# An antibody Fv against a TOBE domain from Echinicola

A glutamate, set in a strand just beyond a glycine-asparagine-glycine turn, marked the binding site on the target, a TOBE domain-containing protein from Echinicola. The binder was an antibody Fv, numbered here sequentially along each chain. All structures and binding outcomes below came from computation, and none was measured.

Target sequence: MNQVEGQISGIQSSDHMSLVFLDLGNGIEFQSILLDTQESAHYLQKGNRVNILFKETELVLSKEKEINISLENQILASITEIKKGEILTRIRLKTVIGDLVALISTTSSNNMSLKVKEPILAMVKFNEVILSPL

Starting Fv: VH: QVQLKESGPGLVAPSQSLSITCTVSGLSLSFHALNWVRQPPGKGLEWLGMILYFGPTSYNSTLKSRLSISKDNSKSQIFLKMNSLQTIDDARYYCVRLDELDGTFRYWGQGTLVTVSA VL: QAVVTQESALTTSPGETVTLTCRSSTGAVTTGNYANWVQEKPDHLFTGLIGAASNRGPGVPARFSGSLIGDKAALTITGAQTEDEAIYFCALSFNSQWVFGGGTKLTVL

Structure prediction before any mutation:
Amino acid sequence: MNQVEGQISGIQSSDHMSLVFLDLGNGIEFQSILLDTQESAHYLQKGNRVNILFKETELVLSKEKEINISLENQILASITEIKKGEILTRIRLKTVIGDLVALISTTSSNNMSLKVKEPILAMVKFNEVILSPL
Amino acid sequence: QVQLKESGPGLVAPSQSLSITCTVSGLSLSFHALNWVRQPPGKGLEWLGMILYFGPTSYNSTLKSRLSISKDNSKSQIFLKMNSLQTIDDARYYCVRLDELDGTFRYWGQGTLVTVSA
Amino acid sequence: QAVVTQESALTTSPGETVTLTCRSSTGAVTTGNYANWVQEKPDHLFTGLIGAASNRGPGVPARFSGSLIGDKAALTITGAQTEDEAIYFCALSFNSQWVFGGGTKLTVL
Repeated sequence: MNQVEGQISGIQSSDHMSLVFLDLGNGIEFQSILLDTQESAHYLQKGNRVNILFKETELVLSKEKEINISLENQILASITEIKKGEILTRIRLKTVIGDLVALISTTSSNNMSLKVKEPILAMVKFNEVILSPL
Repeated sequence: QVQLKESGPGLVAPSQSLSITCTVSGLSLSFHALNWVRQPPGKGLEWLGMILYFGPTSYNSTLKSRLSISKDNSKSQIFLKMNSLQTIDDARYYCVRLDELDGTFRYWGQGTLVTVSA
Repeated sequence: QAVVTQESALTTSPGETVTLTCRSSTGAVTTGNYANWVQEKPDHLFTGLIGAASNRGPGVPARFSGSLIGDKAALTITGAQTEDEAIYFCALSFNSQWVFGGGTKLTVL
């Protein structure tokens, strides 16, 4: 499980859900979609710090440093470690806001010819991002 | 490659508003945050605020009531508006981008000089 | 509001090691402050040297290194050169706001 800390920079709510904008630092921004509102979850207030969590299996990698795709949460990273298994490959990423881990199929890792120290774009869909009060 | 260029009015009368445009080339504002920084003559740097790529802004808390930052992604432009200018606002104004891999204040425009004439 | 404090001036000689420091009024500088170092040379030439406390920008000479030492951020120049004579600004992030220090004027004699 990847975990980083961020600050709520904005909230856009409708009847039963909120789109939460998150400032992770250094101008890095994520979004999360929640089935809560500021009324149903009091920690949802602009300026509050929260834990931001997402699974290693939900982190998508691309060699393209900018991509117009419906993966809202994008962060540029450098590969620091590649551990190949028979089925799954674990990739450690260094980012300006901390280390992340991606777990992808070994077939994908091989087909992408991933290398240590290579810049790579890491992405996660907004519905795979979980918020937790500090 | 990445270029930032500020365009501003030069002279502003006291109590009036300042509008500065930063024109960006070589990157998309849909994926990148931008910052505003100023330097008064002979003094240090002061961060004014930033705009994140989804639209949220953050401002220097001492100046927040006077500042507004906005952008137009299709024109590759970021705008700084500051109200109620006084001579203490004399400065060279810069748009600045942090490098997203290493976090440095790497990309600077040439800056635009603003003078508030009394 | 946080105040970021730097030495106002330091003097070194070519080949010497010099360390510039950056202190926060709110407490110890941590990785969450994303300490930044910016060099200013004449005619408003700004160069981002260090980000996130220790990350050197591309093209920045290896003699520049950033670290957290005790409760401060530090910029160390190992083997200073005459062209390193400049003003060095530290910036720290607090709650999505950047605060610059007053700058350190480094003289290389």

Each design was made from the best sequence up to that point, called the parent sequence, and compared with it.

1. Computationally, the binder carrying heavy-chain F31H bound more favorably than the parent sequence. In CDR-H1, Phe31 had packed on target Glu66, whereas His31 packed on target Gln74 and hydrogen-bonded to it. A ring with polar atoms probably suited these polar surroundings, even though heavy-chain His32 and Tyr53 lost hydrogen bonds. The mutation was kept.

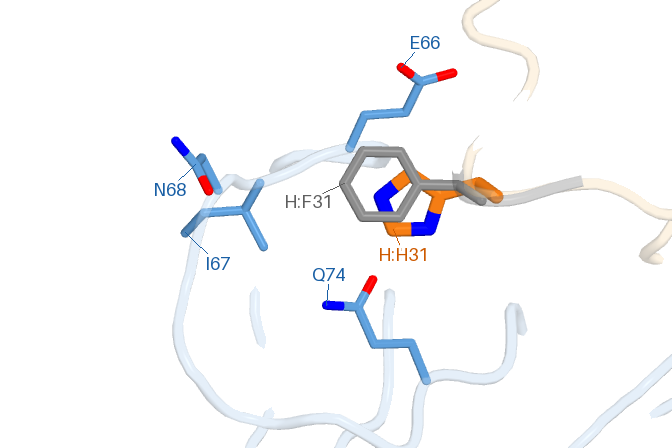
Heavy-chain F31H near target Glu66, Ile67, Asn68 and Gln74, with the old side chain gray, the new one orange and target residues blue. These views use one predicted model apiece and draw its polar contacts as dashes; the discussion ignores those that don't recur across predictions.

2. With heavy-chain Y53K, predicted affinity rose. Lys53, in CDR-H2, preserved the bond that Tyr53 had made through its backbone to target Glu29, and added a hydrogen bond to the backbone of target Glu72. Heavy-chain His32 also regained its bond to target Glu66. A flexible, positive side chain plausibly fitted this acidic patch, and it was carried forward.

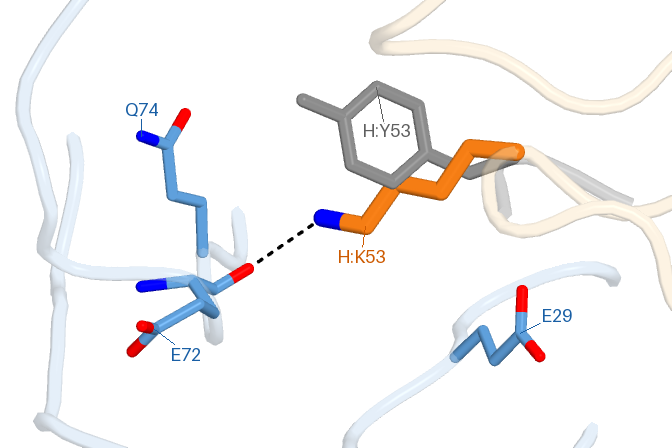
Heavy-chain Y53K with target Glu29, Glu72 and Gln74.

3. Heavy-chain D102I left modelled binding essentially as it was. Aspartate and isoleucine at this CDR-H3 position both merely grazed target Val96, so the added hydrocarbon apparently had little to pack against. Asp102 stayed.

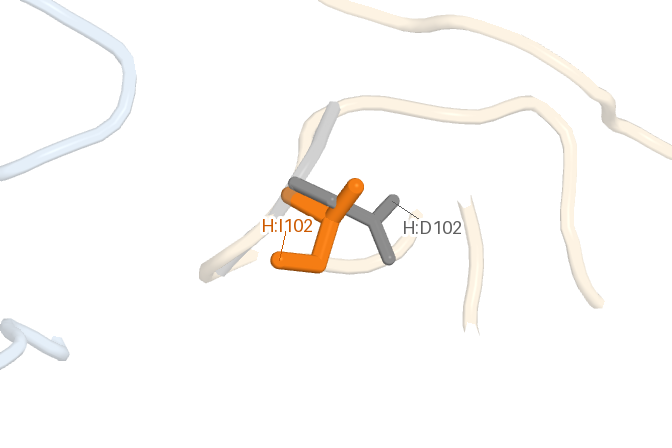
Heavy-chain D102I, with no target residue near enough to be drawn.

4. Against the parent sequence, heavy-chain L52D lost on predicted affinity. Leu52 of CDR-H2 had rested on target Asp23, Gly27 and Glu29. Asp52 touched only Glu29, bringing like charges together, and the backbone bonds from heavy-chain Lys53 and Phe54 to that glutamate disappeared. Repulsion was the likely cause, and the mutation was dropped.

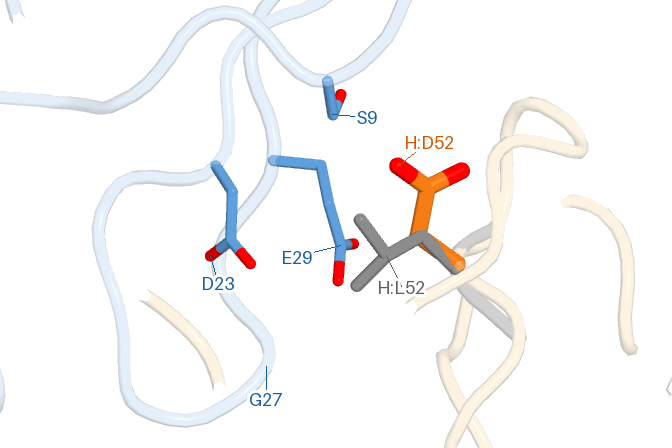
Heavy-chain L52D with target Ser9, Asp23, Gly27 and Glu29.

5. With light-chain Y34E, the modelled Fv gripped the target less well. Tyr34 of CDR-L1 had bonded to the backbone of target Leu24 and packed on Gly25 and Ile97. Glu34 instead lay against target Gly25 and Asn26, bonding to the latter's backbone. The cost may have come from placing a charge against this turn on an already acidic face. Tyrosine was retained.

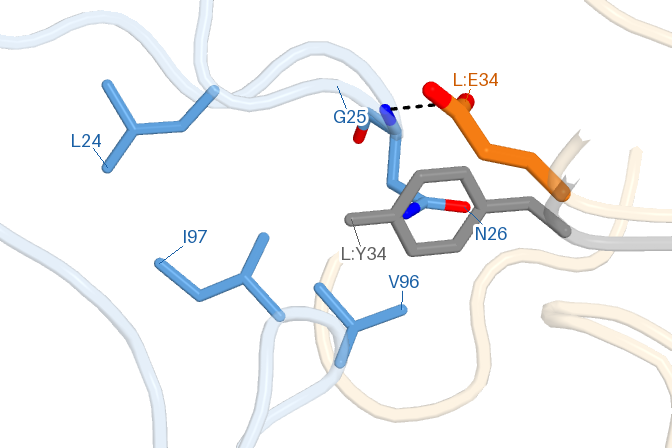
Light-chain Y34E with target Leu24, Gly25, Asn26, Val96 and Ile97.

6. The computed interaction was practically unaffected by heavy-chain D102V. Valine, like the aspartate it replaced, only brushed target Val96, and it was not adopted.

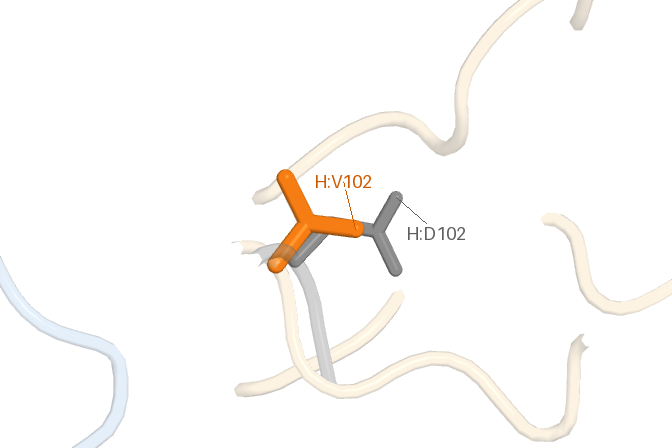
Heavy-chain D102V, with no target residue within drawing range.

7. The design carrying heavy-chain S28I was predicted to bind comparably to the parent sequence. Ser28 of CDR-H1 had hardly reached target Glu66, while Ile28 packed on it and bonded to it through the backbone. Heavy-chain His32 gained packing on that glutamate as His31 lost it, suggesting that contacts had mostly been redistributed. Serine remained.

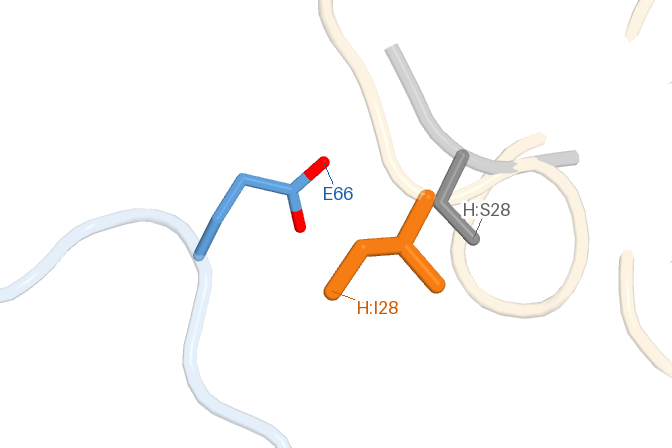
Heavy-chain S28I with target Glu66.

8. When heavy-chain L52V+E100L was introduced, predicted affinity fell sharply. Val52 kept the packing on target Glu29 but not on Asp23 or Gly27. In CDR-H3, Glu100 had touched target Ile28, whereas Leu100 touched Leu76. Despite some new contacts elsewhere, heavy-chain Lys53 lost its bond to target Glu72, and heavy-chain Phe54 came away from target Phe30 and Glu72. A disturbed CDR-H2 may explain the fall, but neither mutation could be blamed alone. Both were discarded.

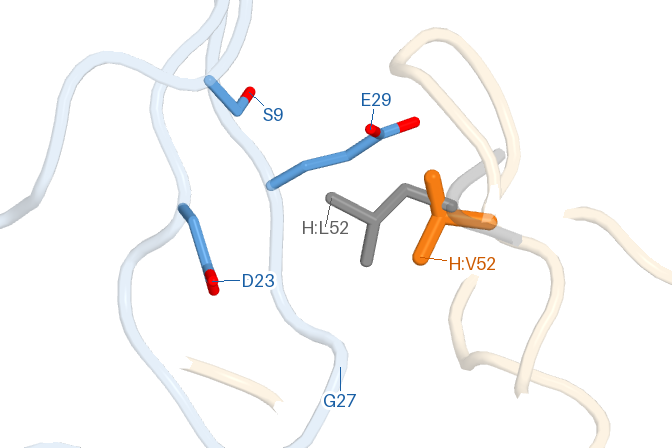
Heavy-chain L52V with target Ser9, Asp23, Gly27 and Glu29.

9. Heavy-chain L101I + light-chain S96A greatly reduced modelled binding. Leu101 of CDR-H3 had covered target Leu76 and Ala77, but isoleucine, which branches nearer the backbone, reached only Leu76. In CDR-L3, Ala96 lacked the hydroxyl with which Ser96 had bonded to target Gln7 and Asp23. Either loss could have been responsible, and neither mutation was kept.

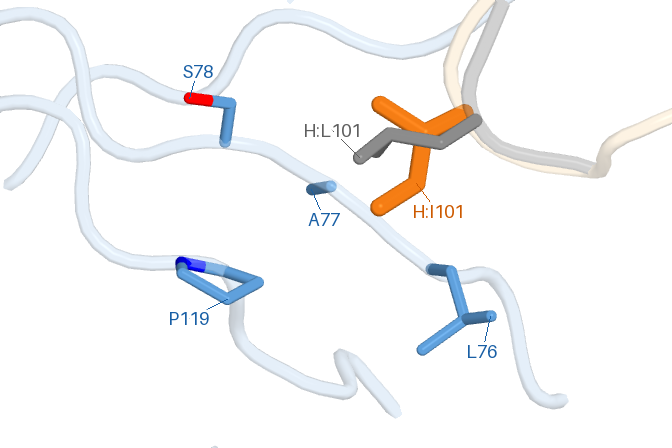
Heavy-chain L101I with target Leu76, Ala77, Ser78 and Pro119.

10. Light-chain Y34N roughly tied with the parent sequence on predicted affinity. Asn34 gave up the tyrosine's contacts with target Leu24, Gly25 and Ile97, but packed on target Asn26 and hydrogen-bonded to it. A neutral amide seemed acceptable where a carboxylate had been costly. The parent sequence stood.

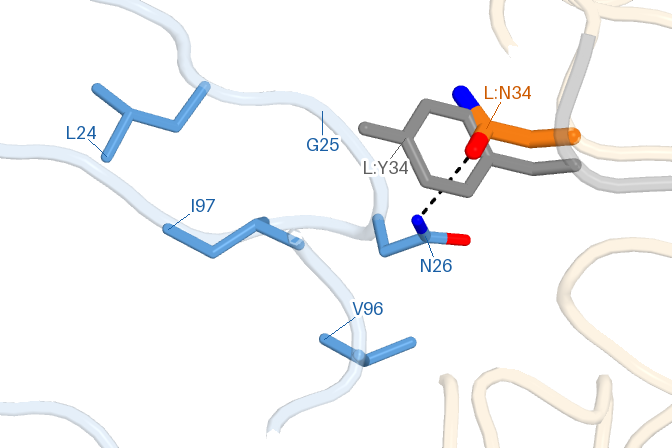
Light-chain Y34N with target Leu24, Gly25, Asn26, Val96 and Ile97.

11. With heavy-chain D102L, the predicted grip was about the same. Leucine made no more than the aspartate's glancing contact with target Val96, again suggesting a position at the margin of the interface. It was not carried forward.

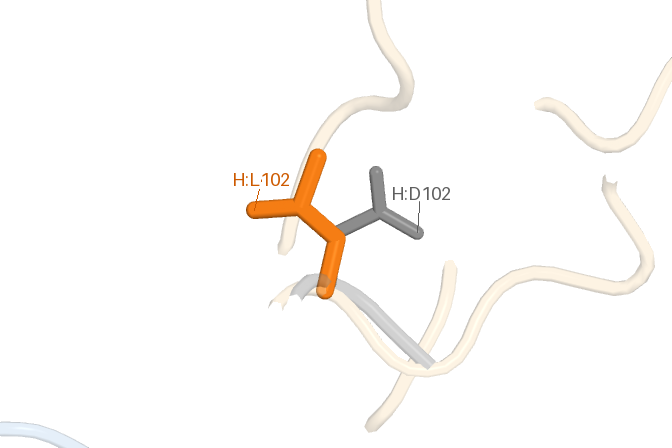
Heavy-chain D102L, with no target residue close enough to show.

12. The computed interaction suffered badly with heavy-chain G103I. Gly103 of CDR-H3 had lain just within reach of target Asn26 and Val96. The variant could not be placed reliably on the target, so its contacts were unknown. Isoleucine may have been too bulky, or the loop may have needed a backbone shape open only to glycine. Gly103 was retained.

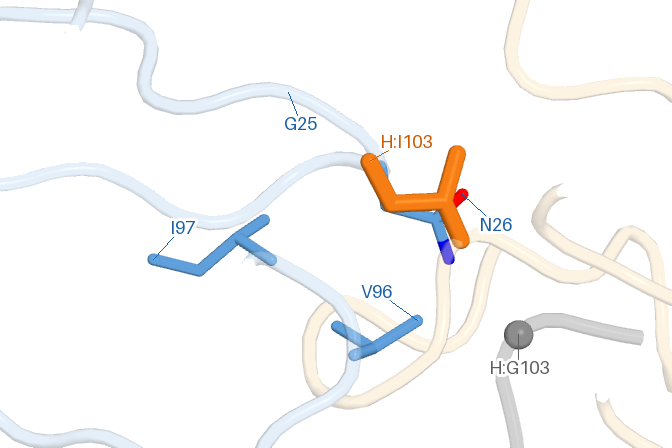
Heavy-chain G103I, laid onto the earlier design's pose, with target Gly25, Asn26, Val96 and Ile97.

13. Computationally, light-chain Y34L bound much like the parent sequence. Leu34 packed on target Gly25 and Asn26 without the tyrosine's bond to Leu24 or its contact with Ile97. New backbone bonds, from heavy-chain Asp99 to target Asn26 and from light-chain Ser96 to target Gln7, may have compensated. The ring thus appeared dispensable, although tyrosine stayed.

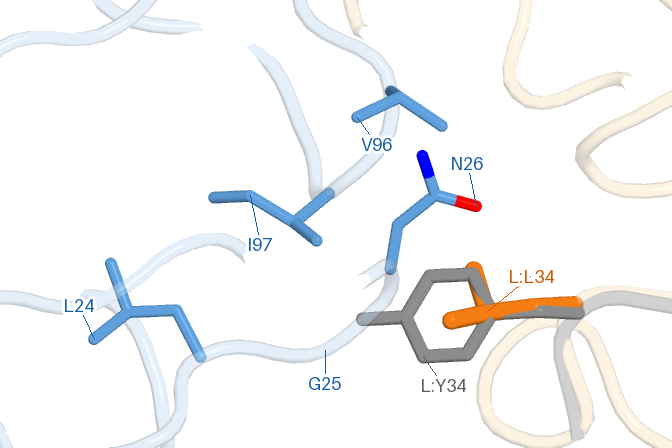
Light-chain Y34L with target Leu24, Gly25, Asn26, Val96 and Ile97.

14. With heavy-chain L52G+P56R, predicted affinity rose. Gly52 shed the leucine's packing and scarcely touched target Glu29. Also in CDR-H2, Pro56 had packed on target Ser9, Phe21 and Glu29, whereas Arg56 kept only Phe21. Heavy-chain Phe54 lost its backbone bond to Glu29 as well, so the contacts did not explain the gain. Positive charge near an acidic surface or a more pliable loop might have helped, but neither mutation was tested alone. Both were kept.

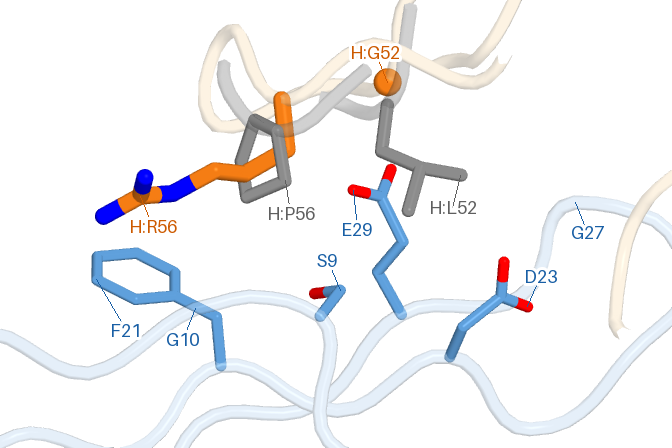
Heavy-chain L52G+P56R with target Ser9, Gly10, Phe21, Asp23, Gly27 and Glu29.

15. Heavy-chain E100I reduced modelled binding. Glu100 now packed on target Leu76, and Ile100 touched both Leu76 and target Ile28. The added contact offered no explanation for the decline, though the design with leucine here had also fared poorly, alongside another mutation. Glutamate remained.

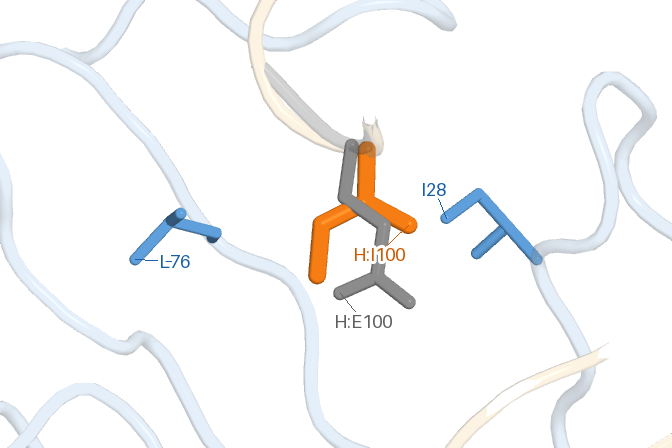
Heavy-chain E100I with target Ile28 and Leu76.

16. Against the parent sequence, light-chain N55G about tied on predicted affinity. Asn55 of CDR-L2 had hydrogen-bonded to target Lys94, while glycine made no lasting contact. That bond evidently contributed little, perhaps because water could replace it. The mutation was not adopted.

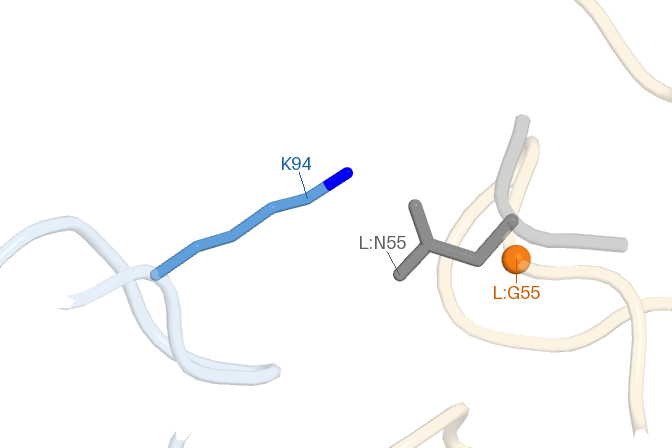
Light-chain N55G with target Lys94.

The best sequence overall was design 14, carrying heavy-chain F31H+L52G+Y53K+P56R. It was predicted to bind far better than the starting Fv, with a confidently modelled interface.

Final Fv: VH: QVQLKESGPGLVAPSQSLSITCTVSGLSLSHHALNWVRQPPGKGLEWLGMIGKFGRTSYNSTLKSRLSISKDNSKSQIFLKMNSLQTIDDARYYCVRLDELDGTFRYWGQGTLVTVSA VL: QAVVTQESALTTSPGETVTLTCRSSTGAVTTGNYANWVQEKPDHLFTGLIGAASNRGPGVPARFSGSLIGDKAALTITGAQTEDEAIYFCALSFNSQWVFGGGTKLTVL

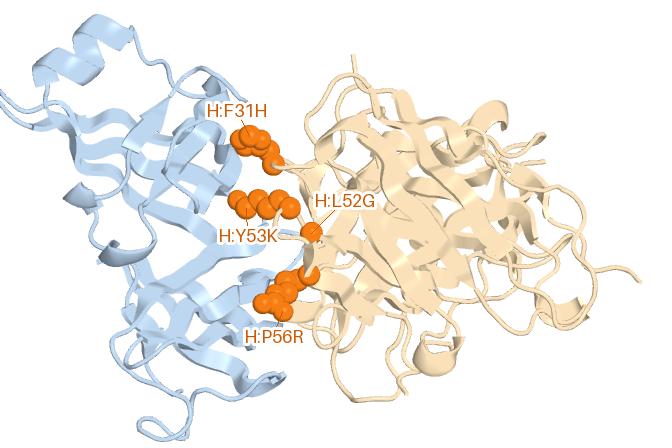
The final complex, with the target pale blue, the binder pale orange and the side chains that differ from the start as orange spheres.

The predictions favored polar and positive side chains facing the target's acidic surface. Heavy-chain His31 and His32 met target Glu66, with His31 finally bonding to the backbone of Ile67, and heavy-chain Lys53 linked target Glu29 and Glu72. Heavy-chain Gly52 and Arg56 were favored as a pair. The main packing came from the aromatic heavy-chain Phe54, across target Phe21, Glu29, Phe30, Gln31 and Glu72, and the aliphatic heavy-chain Leu101, on target Leu76, Ala77 and Pro119. Light-chain Ser96 offered a hydroxyl to target Asp23.

The models tolerated neutral replacements at light-chain 34 and changes at heavy-chain 28 and 102 and light-chain 55, without rewarding them. They disfavored acids at heavy-chain 52 and light-chain 34, and isoleucine in place of heavy-chain Glu100 or Gly103. They also argued against altering heavy-chain Leu101 and light-chain Ser96 together, and against heavy-chain L52V+E100L.